Q: What are the target and the starting design, and how do they sit together?

A: The target is a (2Fe-2S)-binding protein from Sphingomonadales: MTHQSTIESFVAERRLRPICDACVGDYLGLRPEQVAAAANRMARQHALRRFEGRCSGCCTTRIVVEAPLP

The starting design is a 77-residue minibinder: NHSASSAAYRRRYARLREELEDLNDIIHILFRLMRAAKRSGDSRAARRIKRIMRRYFREERALTREITEVYRAIHAA

Two binder helices form the interface. Helix 1 lies along the target's R17, C23, D26 and the stretch from S56 to C59, while helix 2 meets the target's F10, E13, R14, L16 and Y27. All structures and effects on binding here come from computation, not experiment.

Q: Binder I27 grazes target R14, and binder T68 has no steady contact. Is I27V/T68I tolerated without loss of affinity?

A: Yes, predicted affinity even improves, and this becomes the working design. V27 makes no steady contact, while I68 packs on target L69. Binder E60 gains a salt bridge to target R17 as E21 loses one, and binder T64 hydrogen-bonds to the backbone of target R15. The added hydrophobic contact may help, but neither mutation is tested alone.

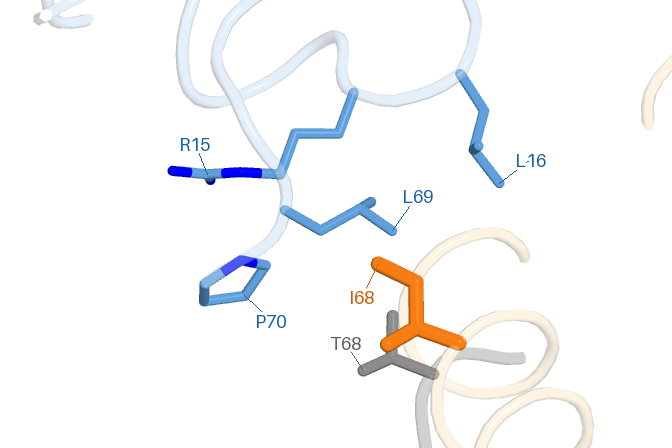
T68I near target R15, L16, L69 and P70, with the old side chain gray, the new one orange and target residues blue. Throughout, dashed lines are the polar contacts of just the one model drawn; only those that persist from model to model count as bonds in the text.

Q: Binder L20 rests on target R17, and F31 sits against target I19, C23, Y27 and G57. If we make L20W/F31Y, do we lose affinity?

A: Yes, predicted affinity falls sharply, and no reliable binding pose emerges. Either the bulky tryptophan or the added hydroxyl might disrupt the fit.

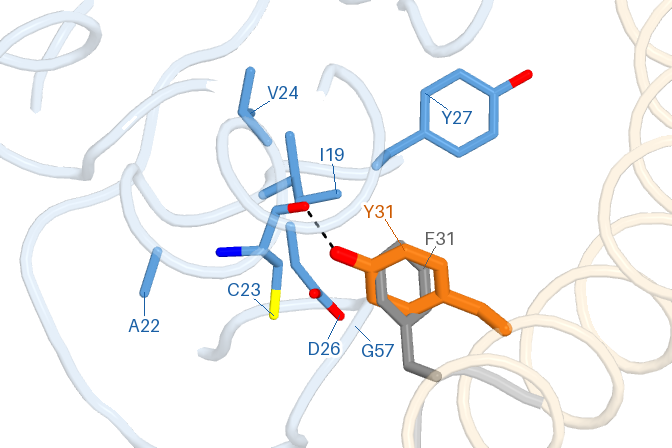
F31Y with target I19, C23, Y27 and G57.

Q: M53, on the binder's helix 2, packs on target Y27. Would M53F be a gain or a loss?

A: A predicted loss. F53 still touches Y27, so the contacts do not explain it; perhaps flexible methionine fits better than a rigid ring.

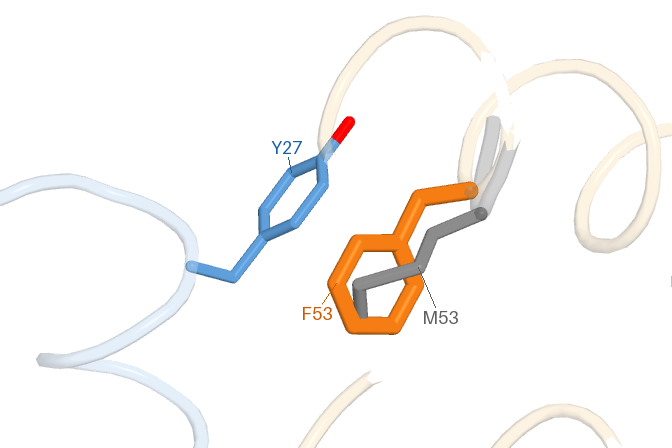
M53F beside target Y27.

Q: Binder I26 has no steady target contact. Does I26V leave binding unchanged?

A: Yes, essentially unchanged in the prediction, and it is not carried forward. V26 also stays off the target, though binder E60 stops packing on target R17.

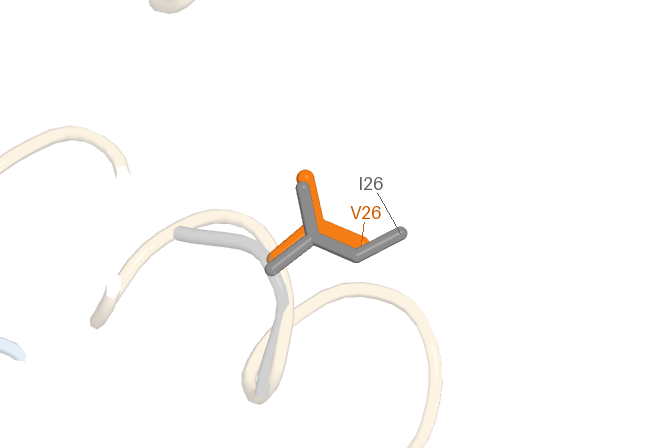
I26V, with no target residue close enough to draw.

Q: Binder I67 leans on target L16. Might the I67V variant be expected to bind more poorly?

A: No, binding should be similar, and I67 stays. Valine still reaches L16, so the extra carbon seems unnecessary.

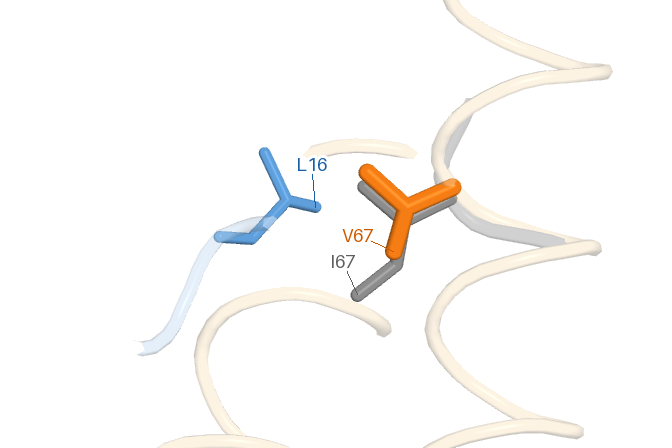
I67V beside target L16.

Q: Back to binder F31, against target I19, C23, Y27 and G57. Is F31L tolerated?

A: No, much of the predicted affinity is lost. Leucine keeps C23 and G57 but misses I19 and Y27, and binder M34 also loses Y27. A broad, nonpolar ring appears necessary to span this patch.

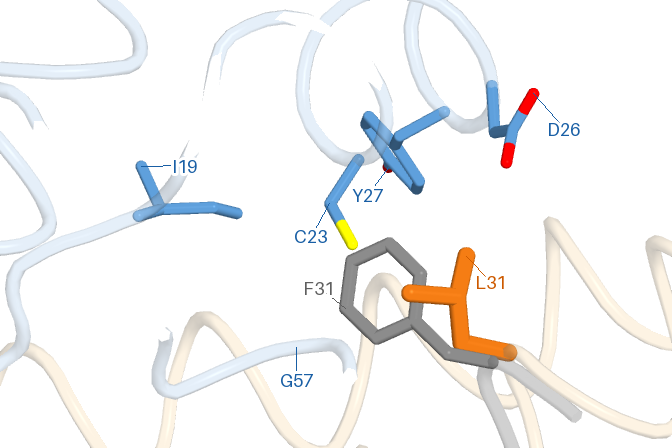
F31L with target I19, C23, Y27 and G57.

Q: Binder N24 and K50 pack on target S56 and Y27, respectively, and hydrogen-bond to their backbones. If we make N24Y/K50E, do we lose affinity?

A: Yes, the predicted drop is large, with no dependable pose. Tyrosine may crowd the target's S56 loop, and glutamate cannot donate lysine's hydrogen bond, but their effects cannot be separated.

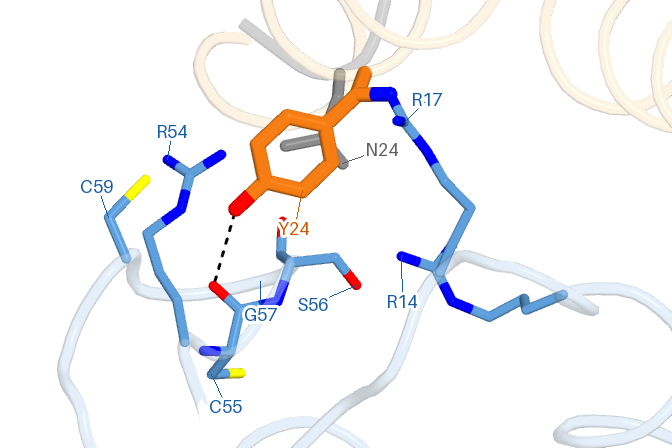
N24Y near target R14, R17, S56 and G57.

Q: Would L20A, at the binder leucine resting on target R17, be a gain or a loss?

A: Neither, by the prediction, so L20 remains. Alanine only brushes R17, suggesting that this packing contributes little.

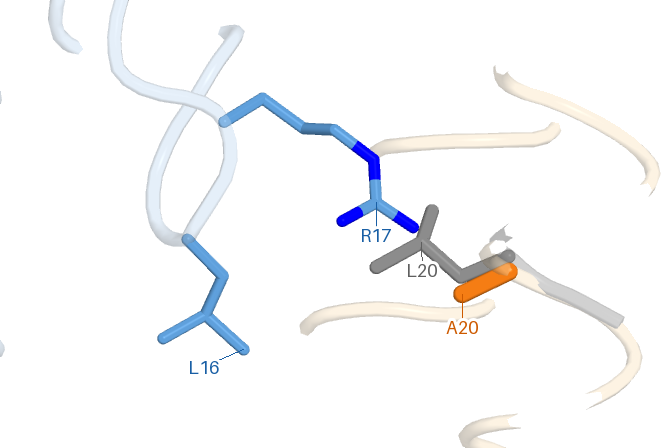
L20A near target L16 and R17.

Q: Binder F57 packs against target F10 and Y27. Does F57E leave binding unchanged?

A: No, predicted binding goes down steeply, and the pose becomes uncertain. A carboxylate is probably a poor substitute for a ring against these aromatic residues, even with target R14 nearby.

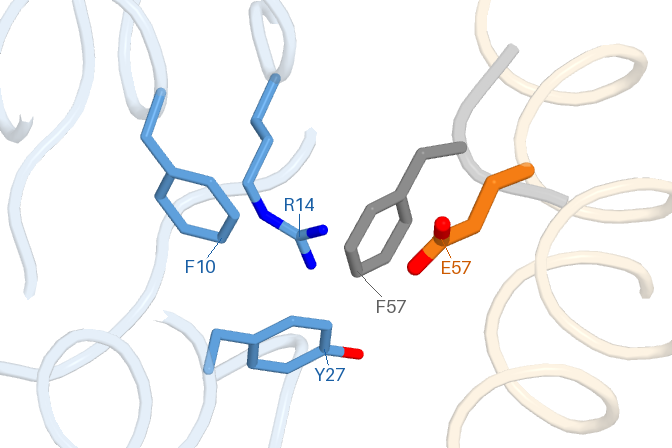
F57E with target F10, R14 and Y27.

Q: Take that same F57, along with binder I68, which touches target L69. Might F57L/I68T bind more poorly?

A: Yes, far poorer binding is expected. L57 still contacts F10 and Y27, while T68 meets target P70 instead of L69. Leucine may fill the aromatic site less well, but I68T also undoes part of the earlier winning pair, so either could be responsible.

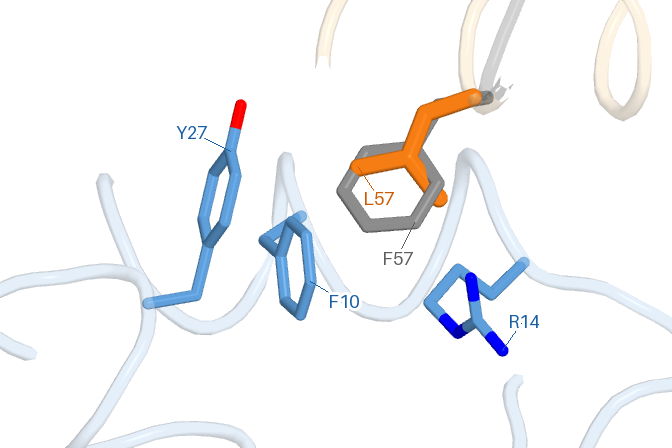
F57L with target F10, R14 and Y27.

Q: Binder R35 packs on target D26 and forms a salt bridge with it. Is R35A tolerated?

A: Yes, with predicted affinity about the same, though it is not adopted. Alanine hardly reaches D26, and binder Y71 picks up target L69. The bridge appears dispensable, perhaps because water competes for these charges.

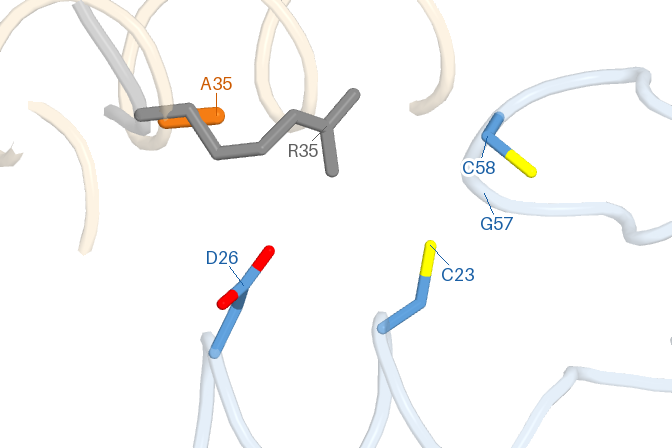
R35A near target C23, D26, G57 and C58.

Q: Binder M34 lies against target D26 and Y27. If we make M34L, do we lose affinity?

A: No, we gain it in the prediction, and M34L joins the working design. L34 keeps D26, and binder K38 now packs there too, while both L34 and F31 lose Y27. The contacts do not clearly explain the gain; leucine's lower flexibility may help.

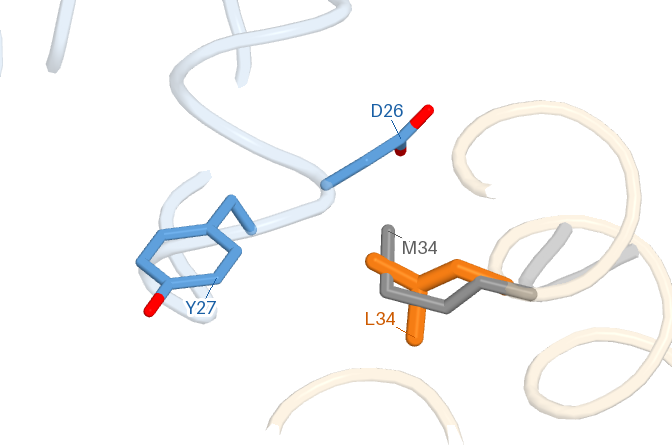
M34L beside target D26 and Y27.

Q: Binder A62 makes no steady contact with the target. Would A62V be a gain or a loss?

A: Neither is predicted, so A62 stays. Valine also finds nothing to touch, and binder T64 loses its packing on target R15 with little apparent cost.

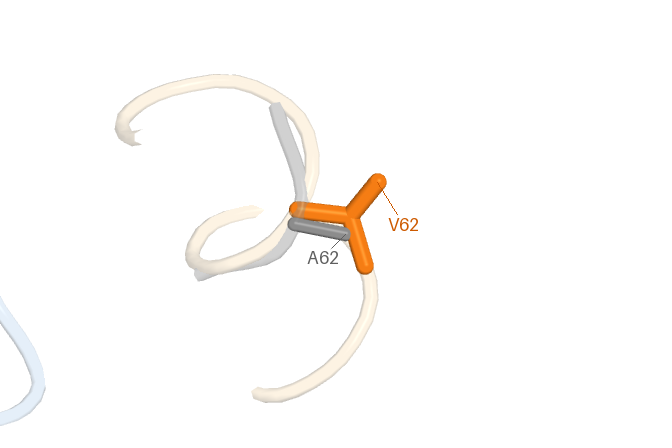
A62V, with no target residue near enough to show.

Q: Binder F31 now contacts target I19, C23 and G57, while K38 packs on target D26 and hydrogen-bonds to its backbone. Does F31K/K38T leave binding unchanged?

A: No, computed binding drops heavily. Neither new residue holds a steady contact, binder L34 loses D26, and binder K50 lets go of target Y27. A charge on F31's largely nonpolar patch is a likely cause, given F31L, though K38T may contribute.

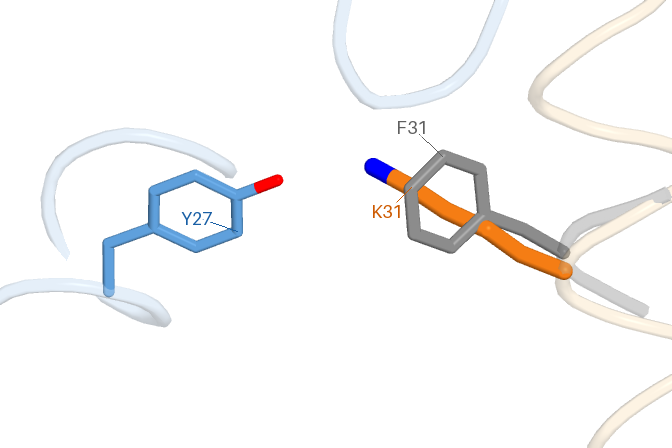
F31K with target Y27, the old binder laid onto the new pose.

Q: Binder N24 hydrogen-bonds to the backbone of target S56, and I26 has no steady contact. Might N24I/I26V bind more poorly?

A: Yes, poorer binding is expected. I24 packs on target R17 and S56 without the hydrogen bond, V26 stays clear, and binder K38 stops packing on target D26. Since I26V alone was neutral earlier, N24I is the likelier cause.

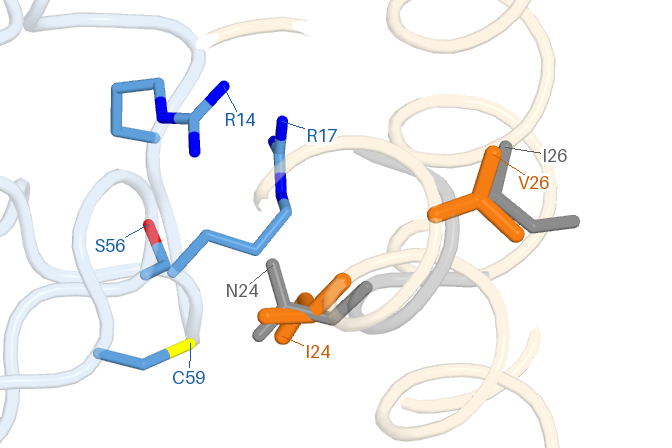
N24I/I26V with target R14, R17, S56 and C59.

Q: Binder R61 packs on target E13 and pairs with its charge. Is R61Q tolerated?

A: Yes, predicted affinity holds about level, and R61 is retained. Glutamine keeps the packing without the salt bridge, so the charge seems to add little.

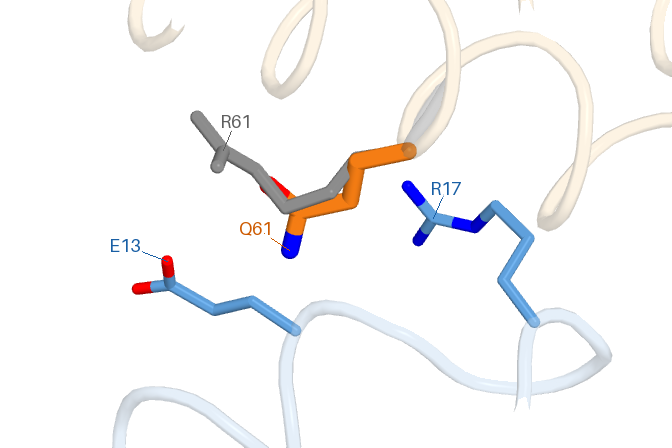
R61Q near target E13 and R17.

Q: Binder I52 has no steady target contact, unlike N24 at target S56. If we make N24I/I52R, do we lose affinity?

A: Yes, predicted affinity falls. R52 stays off the target, while I24 again trades the hydrogen bond for packing on target R17. That points toward N24I, although I52R could affect the binder's own fold.

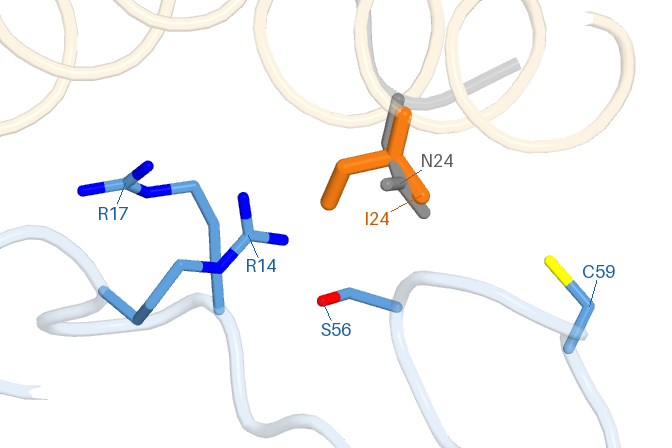
N24I with target R14, R17, S56 and C59.

Q: Binder T64 packs on target R15 and L16 and hydrogen-bonds to the R15 backbone. Changing it along with N24, at target S56, would N24I/T64A be a gain or a loss?

A: Neither, as modelled, and the working design stands. I24 packs on S56 and A64 on L16, with both hydrogen bonds gone. Binder R65 gains a salt bridge to target E13, and binder L20 and F31 pick up target L16 and Y27. These shifts may compensate, so N24's hydrogen bond looks useful but not indispensable.

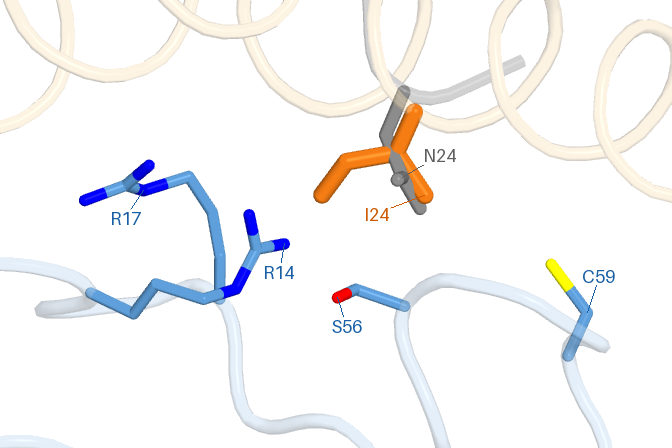
N24I near target R14, R17, S56 and C59.

Q: Binder N24 bonds to target S56, and R35 bridges to target D26. Does N24Y/R35M leave binding unchanged?

A: No, predicted binding goes down greatly. Y24 packs on target R17 and S56 without the hydrogen bond, and M35 scarcely touches D26. Since R35A was tolerated and the other N24Y variant also fared badly, tyrosine's bulk is the main suspect, though it is never isolated.

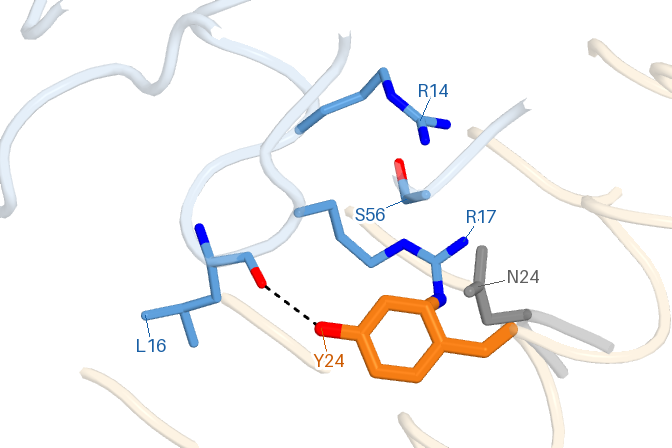
N24Y with target R14, L16, R17 and S56.

Q: Which design comes out best overall?

A: The one carrying I27V/M34L/T68I, which has a confidently modelled interface and is predicted to bind far better than the start: NHSASSAAYRRRYARLREELEDLNDIVHILFRLLRAAKRSGDSRAARRIKRIMRRYFREERALTREIIEVYRAIHAA

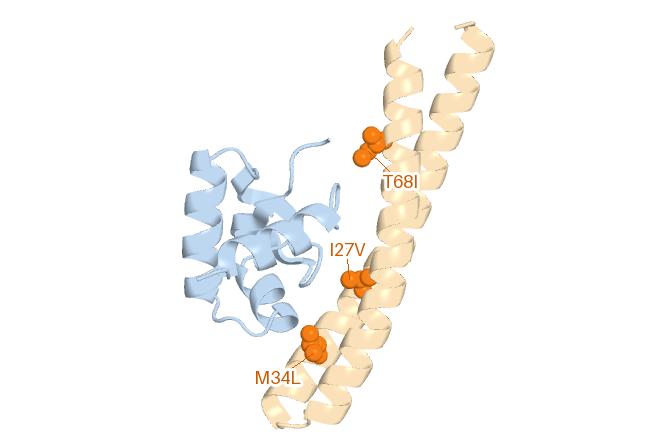
The final complex, target pale blue and binder pale orange, with side chains that differ from the start as orange spheres.

Q: What does this target want from a binder?

A: The predictions favor phenylalanine at binder position 31, against target I19, C23 and G57, and at 57, against target F10 and Y27. They prefer leucine to methionine at 34, beside target D26, and methionine to phenylalanine at 53, beside target Y27. Isoleucine at 68, reaching target L69, is favored together with valine at 27.

A small, polar asparagine is the safest choice at 24, facing the target's S56 backbone. The best design also keeps backbone hydrogen bonds from binder H28, K38 and K50 to target G57, D26 and Y27, though none is tested alone. The salt bridges from binder 35 and 61 seem optional, and 20 and 67 accept smaller side chains.

The predictions argue against shrinking or charging either phenylalanine, and against a bulky ring at 24.